Designing an antibody against CA_C3711

The target is CA_C3711, an uncharacterized protein from Clostridium acetobutylicum. The site in question combines a largely hydrophobic face, where a helix lies against strands, with the glycine-containing loop that follows the helix. The binder is an antibody Fv. All structures here are modeled, so every effect on binding is a prediction rather than a measurement.

Target sequence: MSERIDISIELNGQQLDFCIPTEITMGRFTELMHQVLKGGVMPQNWTLKLKDKNIKVDDTDLIKELPIGSGDVFCILPTQERQENLNENI

Starting design: VH: QVQLVQSGAEVKKPGASVKVSCKGSGYTFTDYYMHWVRQAPGQRLEWIGEIYPGDGEPKYNQKFKGRVTLTVDISASTAYMELSSLRSEDTAVYYCARLYGTVPPGNNKAIWGQGTLVTVSS VL: DVVMTQSPLSLPVTPGEPASISCRSSQSLLLEIGITLLNWYLQKPGQSPQLLIYGASNRASGVPDRFSGSGSGTDFTLKISRVEAEDVGVYYCMQGKELPYTFGQGTKVEIK

A model of the two together, with the target as the first chain:
């Protein structure tokens, strides 16, 4: 069926391991992480960012179409308001 | 020691309201959802709703919509459940709880309060 | 609402012998990421419920090895490999996938 990859979420100094399908969107993956990690130590508004890979990811992107594979680690980031924190400010 | 300590038993008449408190200690109160669950005599556990203290945003079992209000007081590390328009069927033990453990155990323990008996009788 | 059905509802056991409790959900509790949102709780006489198993098969902290959970999708089993007197009480399964969260009817385990 769909290919699966083994990835990790970095949370509270630990890496939590998951085997996920690659035929889901980043948005769906983030929703699943919110559901599973409910009650953990994290802000209410957050998203996932690849650790050590500086790529731009959109919620509608399929994981299989991104440079994401087994062994990749995601960090949890607070979701910033889109008009805030332009890098060119100071 | 993570603890949830609830307010004492209440006796109410039909049509009244009750407000049960749940004080959390031994952990960062704003980091975990607080759930409310009840158990009528001889019946199964029934989920009432949840609230995330970090933003004060509740979600409710639709069975109780319009009659239940969940709130938090962050400065007192206390959650509240208020149930209005009480009926005899609302006689139950009411629990606050951190229901959900994370996939790896350890950081996010499920903890229940001691329960608060609410008796509704005419 | 997701309906949770337990069997048996009453389970008299002899100390030292195994016990098995079934829980069935009206829809799959399996998420796309391979996590199953099914918990087991024990309510001992006069006490609040306590978590035994989360994610269908993971023992909560401090839960003895004699407790194990299995199953995925819609059919789940809690096993006690060797029942002890302290294991008496009512066992509940709970689904955490869909709001409202729902519990089974409970299985009362008692020593015969």
């Amino acid at each position: 069926m769909s290919e699966r990859i083994d990835i990790s979420i970095e949370l509270n100094g630990q890496q939590l391991d998951f085997c996920i399908p690659t035929e889901i969107t980043m948005g769906r993956f983030t929703e699943l992480m919110h559901q599973v990690l409910k009650g953990g130590v994290m802000p209410q508004n957050w998203t996932l960012k690849l650790k050590d890979k500086n790529i731009k990811v959109d919620d509608t992107d399929l994981i299989k179409e991104l440079p994401i594979g087994s062994g990749d680690v995601f960090c949890i980031l607070p979701t910033q308001e889109r008009q805030e924190n332009l890098n060119e400010n100071i | 020691q993570v603890q949830l300590v609830q307010s004492g038993a209440e006796v109410k008449k039909p049509g009244a309201s009750v407000k049960v408190s749940c004080k959390g200690s031994g952990y960062t109160f704003t980091d975990y959802y607080m759930h409310w669950v009840r158990q009528a005599p001889g019946q199964r556990l029934e989920w009432i709703g949840e609230i995330y203290p970090g933003d004060g945003e509740p979600k409710y079992n639709q069975k109780f919509k319009g009659r239940v209000t969940l709130t938090v007081d962050i400065s007192a590390s206390t959650a509240y459940m208020e149930l209005s328009s009480l009926r005899s069927e609302d006689t139950a033990v009411y629990y606050c709880a951190r229901l959900y453990g994370t996939v790896p155990p350890g950081n996010n323990k499920a903890i229940w309060g001691q329960g608060t008996l609410v008796t509704v009788s005419s | 609402d997701v309906v949770m059905t337990q069997s048996p509802l009453s389970l008299p056991v002899t100390p030292g012998e195994p016990a098995s409790i079934s829980c069935r959900s009206s829809q799959s509790l399996l998420l796309e990421i391979g996590i199953t949102l099914l918990n087991w709780y024990l309510q001992k006489p006069g006490q609040s419920p306590q978590l035994l198993i989360y994610g269908a098969s993971n023992r909560a902290s401090g839960v003895p090895d004699r407790f194990s959970g299995s199953g995925s999708g819609t059919d789940f089993t809690l096993k006690i490999s060797r029942v002890e007197a302290e294991d008496v009480g009512v066992y509940y399964c709970m689904q955490g996938k869909e709001l409202p969260y729902t519990f089974g009817q409970g299985t009362k385990v008692e020593i015969k």

Binder residues carry H: for the heavy chain or L: for the light chain, and target residues have no prefix. Numbering is sequential along each chain and follows no antibody scheme.

At the start, L:Ile33 and L:Ile35 of CDR-L1 rest on the hydrophobic face around Phe18 and Val36, and L:Glu32 forms a salt bridge with Arg28. Lys38 pairs with H:Glu50, lies against H:Tyr33 and hydrogen-bonds to L:Tyr101. CDR-H1 meets the loop at Gly39 and Val41. Each mutant is made from the best design so far, called the baseline, and compared with it.

1. In the presence of H:Y32T, predicted binding to the target is enhanced. The tyrosine in CDR-H1 leans on Gly39, whereas the threonine hydrogen-bonds to that residue's backbone. Glycine leaves its main chain accessible, which may suit a short polar partner. Elsewhere, H:Tyr33 gains contact with Gln44 and H:Val103 with Phe18. This mutant becomes the baseline.

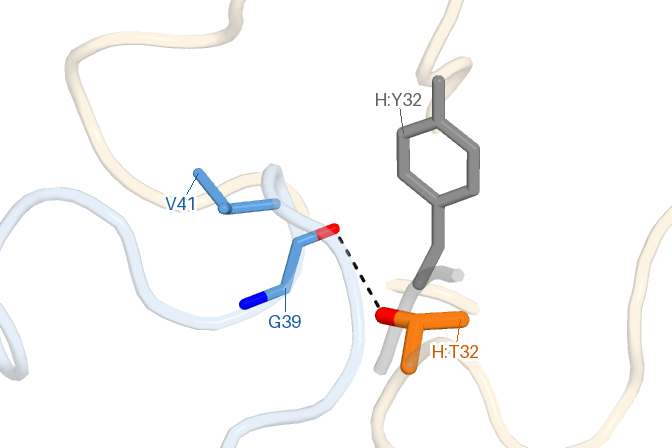
H:Y32T is shown near Gly39 and Val41, with the old side chain in gray, the new one in orange and target residues in blue. Throughout, dashed lines are the polar contacts of just the one model drawn; a bond that most other predictions lack is treated as absent in the text.

2. Relative to the baseline, H:V103S is predicted to make the antibody a poorer binder. The valine, in CDR-H3, nestles against Leu16, Phe18 and Leu37 and shares a main-chain hydrogen bond with Val36. Serine trades all this for a hydrogen bond to the Gly40 backbone. Other heavy-chain residues add polar contacts along the target loop, but these apparently cannot replace the buried hydrophobic surface. Valine stays.

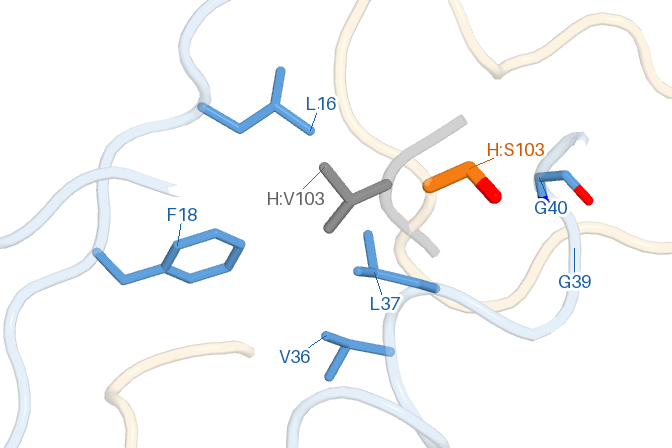
H:V103S is shown with Leu16, Phe18, Val36, Leu37 and Gly40.

3. Computationally, the antibody carrying H:T102L binds comparably to the baseline. The CDR-H3 threonine only grazes Val36, while leucine lies against both Phe18 and Val36 and makes a main-chain hydrogen bond with the latter. However, neighboring H:Val103 loses Phe18, so the mutation may mostly redistribute the packing. New contacts near the target's C-terminus bring no evident net benefit, and the mutation is not kept.

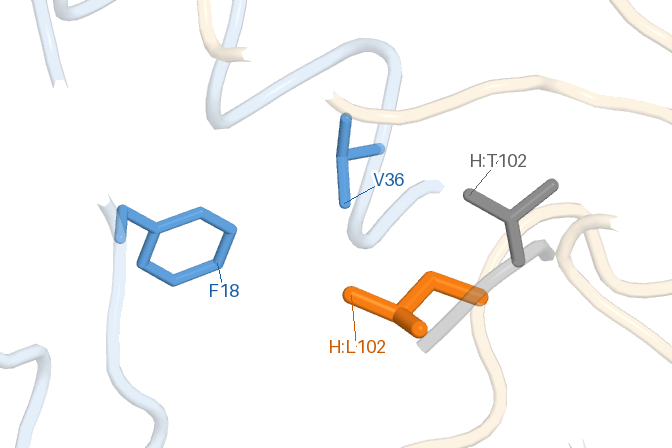
H:T102L is shown beside Phe18 and Val36.

4. The mutation modeled here is H:N108H, and it appears to leave binding unaffected. Asparagine at this CDR-H3 position hardly reaches Gly39, and the larger histidine ring settles on Val41. H:Tyr100 gains a hydrogen bond to the Gly39 backbone, while H:Val103 again loses Phe18. The gains and losses plausibly cancel, and the baseline stands.

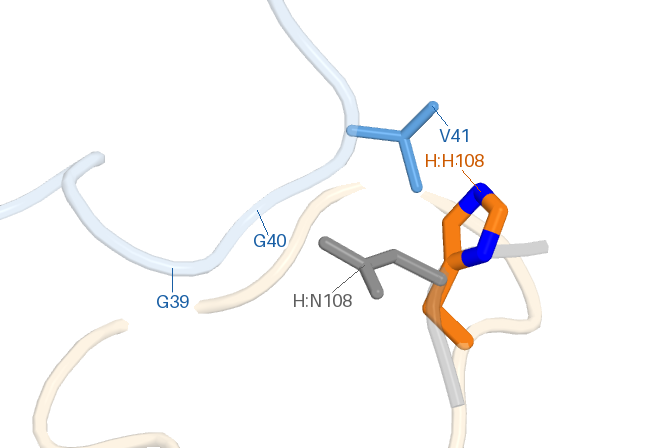
H:N108H is shown with Gly39, Gly40 and Val41.

5. The H:V103G mutant is expected to bind the target less avidly than the baseline. With no side chain, glycine retains only a faint touch on Leu37, giving up Leu16, Phe18 and the main-chain bond to Val36. It may also loosen CDR-H3. Together with the serine mutant, this suggests that the position needs nonpolar bulk, and valine is retained.

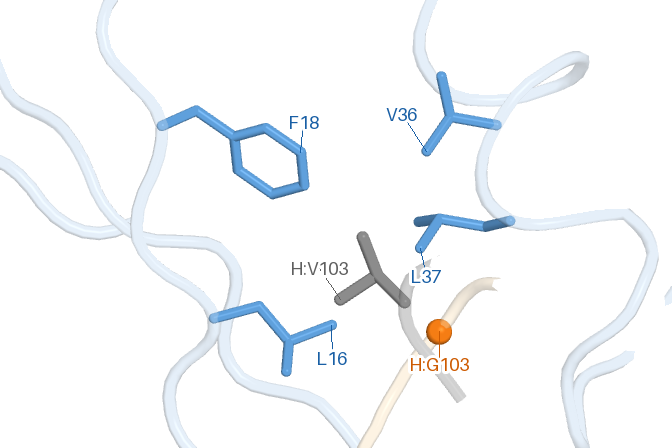
H:V103G is shown with Leu16, Phe18, Val36 and Leu37.

6. With L:E32Q present, modeled binding appears diminished. The CDR-L1 glutamate forms a salt bridge with Arg28, rests on the target's Leu32 and hydrogen-bonds through its backbone to Arg4. Glutamine keeps the backbone bond, but it leaves Leu32 and offers Arg28 only a neutral hydrogen-bonding partner. Next door, L:Ile33 loses Val36. Since the two side chains are nearly the same size, the missing charge is the likely cause. Glutamate stays.

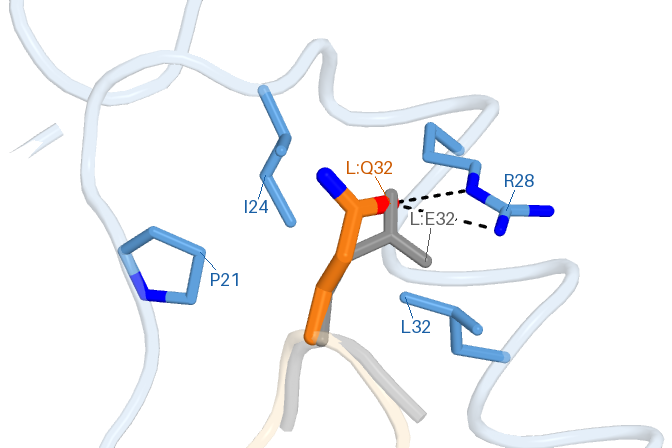
L:E32Q is shown with Pro21, Ile24, Arg28 and Leu32 of the target.

7. Compared with the baseline, L:K97L gives an equivalent binder in the prediction. This CDR-L3 residue hydrogen-bonds to Gln35 through its backbone, and leucine does so just as lysine does. A main-chain contact can survive a considerable change in side-chain chemistry, which probably explains the tolerance. The mutation is not carried forward.

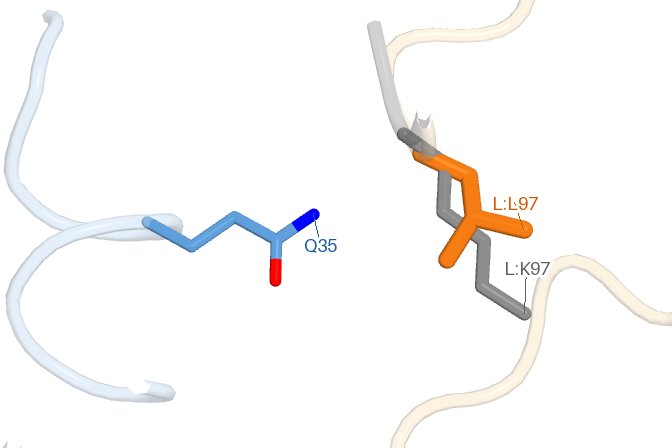
L:K97L is shown next to Gln35.

8. By computation, the antibody carrying L:E32D binds far less favorably than the baseline. The mutant cannot be placed on the target with confidence, so there are no new contacts to set against those of glutamate with Arg4, Arg28 and Leu32. Aspartate keeps the charge but is shorter by a methylene group, and it may be unable to reach Arg28 without disturbing CDR-L1. Read alongside the glutamine mutant, this suggests that both charge and length matter. The baseline is unchanged.

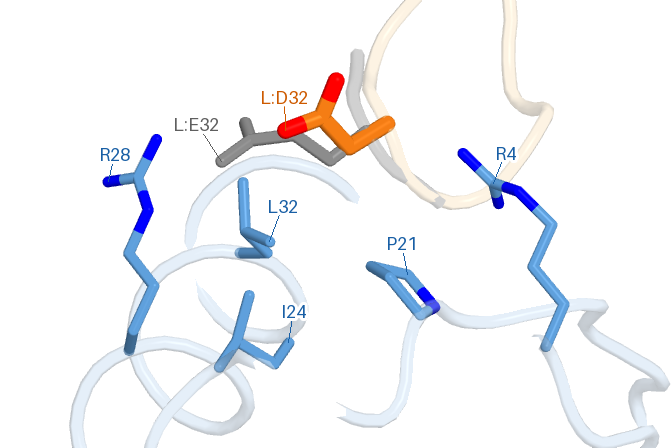
L:E32D is shown with the target's Arg4, Pro21, Arg28 and Leu32.

9. Modeled in this case is H:K109I, which appears to leave binding as it is. Neither lysine nor isoleucine holds a lasting contact with the target from this CDR-H3 position. H:Tyr100 picks up contacts with Lys38 and Gly39, and H:Val103 lets go of Phe18, with no apparent net effect. Lysine remains.

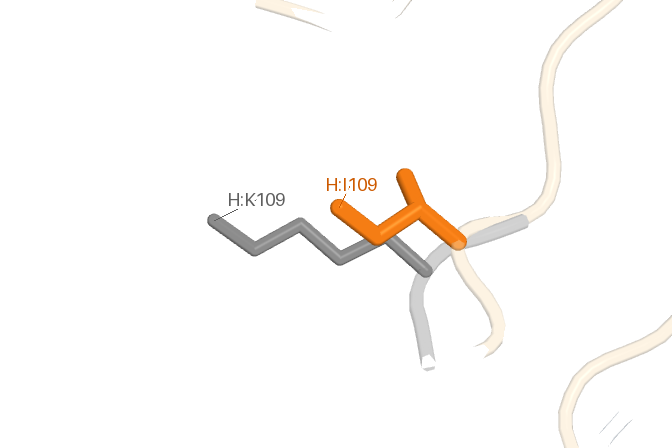
H:K109I is shown with no target residue near enough to be drawn.

10. The H:N108Y mutant is predicted to bind about as well as the baseline. Where asparagine just brushes Gly39, the tyrosine lies across Gly39 and Gly40, and the antibody shifts on the target. H:Glu57 and H:Thr102 gain hydrogen bonds, while H:Tyr33 loses Gln44 and H:Val103 loses Phe18. As with histidine, a ring here seems to rearrange the interface without improving it, so asparagine stays.

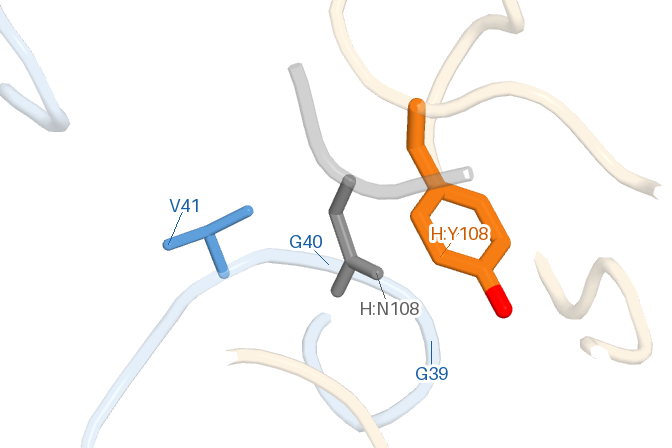
H:N108Y is shown with Gly39, Gly40 and Val41.

11. In the presence of H:L99T, computed binding is diminished. The CDR-H3 leucine only skims Lys38 and Gly39, whereas threonine sits against Gly39 and hydrogen-bonds to its backbone. These local contacts do not explain the result. Leucine may instead support the shape of the binding loops, since contacts lapse elsewhere, including that of L:Ile33 with Val36. The mutation is dropped.

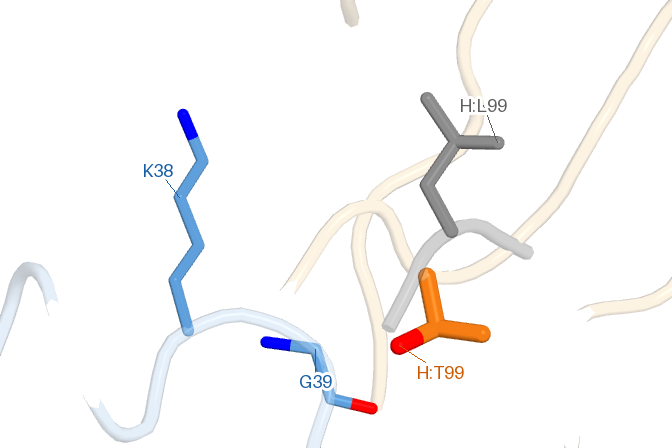
H:L99T is shown beside Lys38 and Gly39.

12. Relative to the baseline, L:G34E is predicted to make the antibody a slightly better binder. The CDR-L1 glycine scarcely meets Arg4. Glutamate extends along Arg4 and Cys19 and forms a salt bridge with the arginine, the probable source of the gain. The cost of stripping water from charged groups may keep the benefit small, and H:Tyr33 also loses Gln44. This mutant, which retains H:Y32T, becomes the baseline.

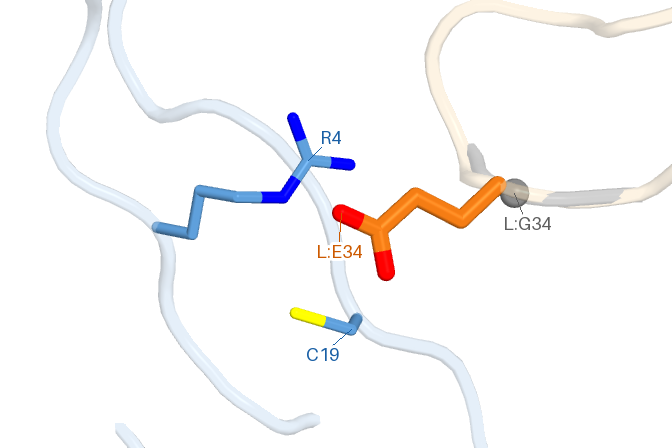
L:G34E is shown with Arg4 and Cys19.

13. Computationally, the antibody carrying L:E34I binds less favorably than the new baseline. Isoleucine still touches Arg4 but cannot form the salt bridge, and it no longer reaches Cys19. The adjacent L:Ile33 also loses Phe18. This suggests that glutamate contributes through its charge and that simply filling the space is not enough. Glutamate is kept.

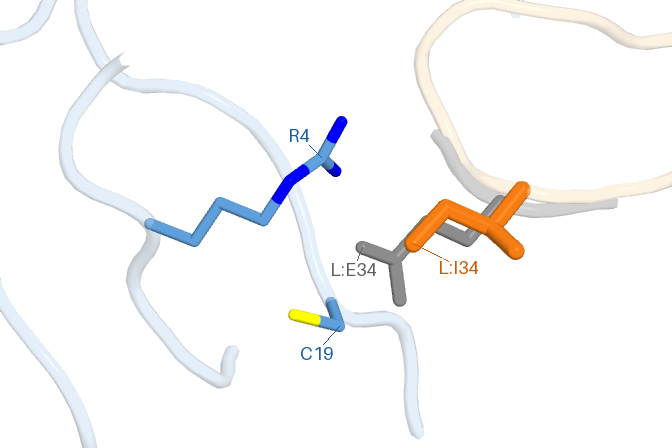
L:E34I is shown with Arg4 and Cys19.

14. The mutation modeled here is H:D31K, and it appears to enhance binding. In the baseline, this CDR-H1 aspartate makes only glancing contact with Gly40, Val41 and Met42. Lysine lies against Val41 and Met42 and shares a main-chain hydrogen bond with Met42. It forms no salt bridge, so its long aliphatic stem may be what suits these nonpolar residues. H:Thr28 also gains Val41, although L:Tyr101 loses its hydrogen bond to Lys38. The mutation is kept.

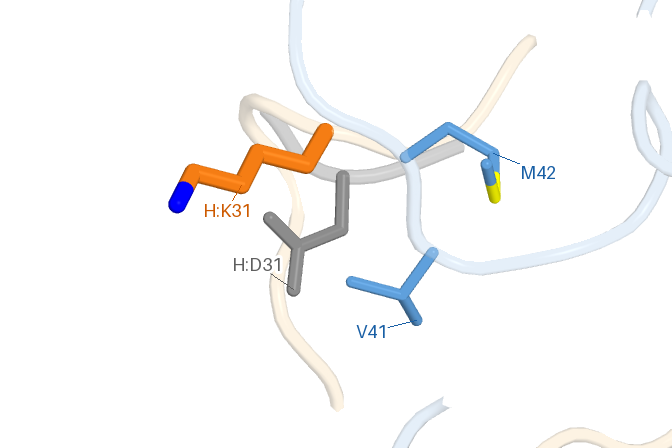
H:D31K is shown beside Val41 and Met42.

The best design overall combines H:Y32T, L:G34E and H:D31K. It is predicted to bind far better than the starting antibody, and its interface is modeled with moderate confidence.

Final design: VH: QVQLVQSGAEVKKPGASVKVSCKGSGYTFTKTYMHWVRQAPGQRLEWIGEIYPGDGEPKYNQKFKGRVTLTVDISASTAYMELSSLRSEDTAVYYCARLYGTVPPGNNKAIWGQGTLVTVSS VL: DVVMTQSPLSLPVTPGEPASISCRSSQSLLLEIEITLLNWYLQKPGQSPQLLIYGASNRASGVPDRFSGSGSGTDFTLKISRVEAEDVGVYYCMQGKELPYTFGQGTKVEIK

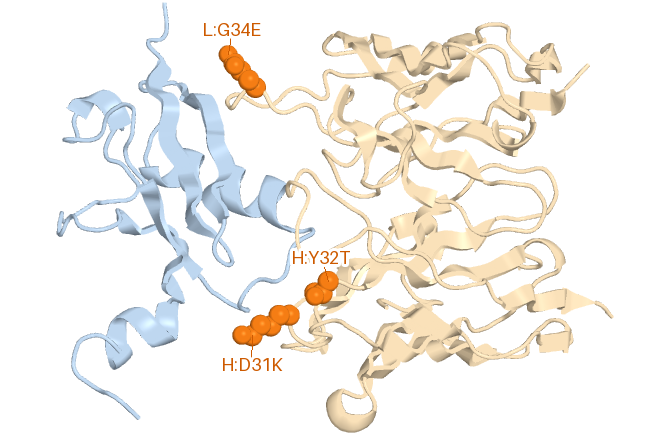
The whole final complex is shown with the target in pale blue, the binder in pale orange and the side chains that differ from the start as orange spheres.

In the light chain, the predictions favor a hydrophobic CDR-L1 interspersed with acidic residues. L:Ile33 and L:Ile35, which are not varied here, cover the face around Phe18 and Val36. Glutamate is preferred at L:32, opposite Arg28, and gives a smaller benefit at L:34, opposite Arg4.

In the heavy chain, H:Glu50 and H:Tyr33 hold Lys38 in both the starting and final models. The predictions favor nonpolar side chains in CDR-H3, with valine at H:103 against the target's Leu37 and leucine at H:99. Along the target loop, they favor a long lysine at H:31 and a small threonine at H:32, although the threonine's bond to Gly39 is not evident in the final model.

The changes to avoid, by these predictions, are shortening or neutralizing L:Glu32, replacing L:Glu34 with isoleucine, and putting smaller, less hydrophobic residues at H:103 or H:99. The substitutions tried at H:102, H:108, H:109 and L:97 offer no predicted gain, even where they add contacts.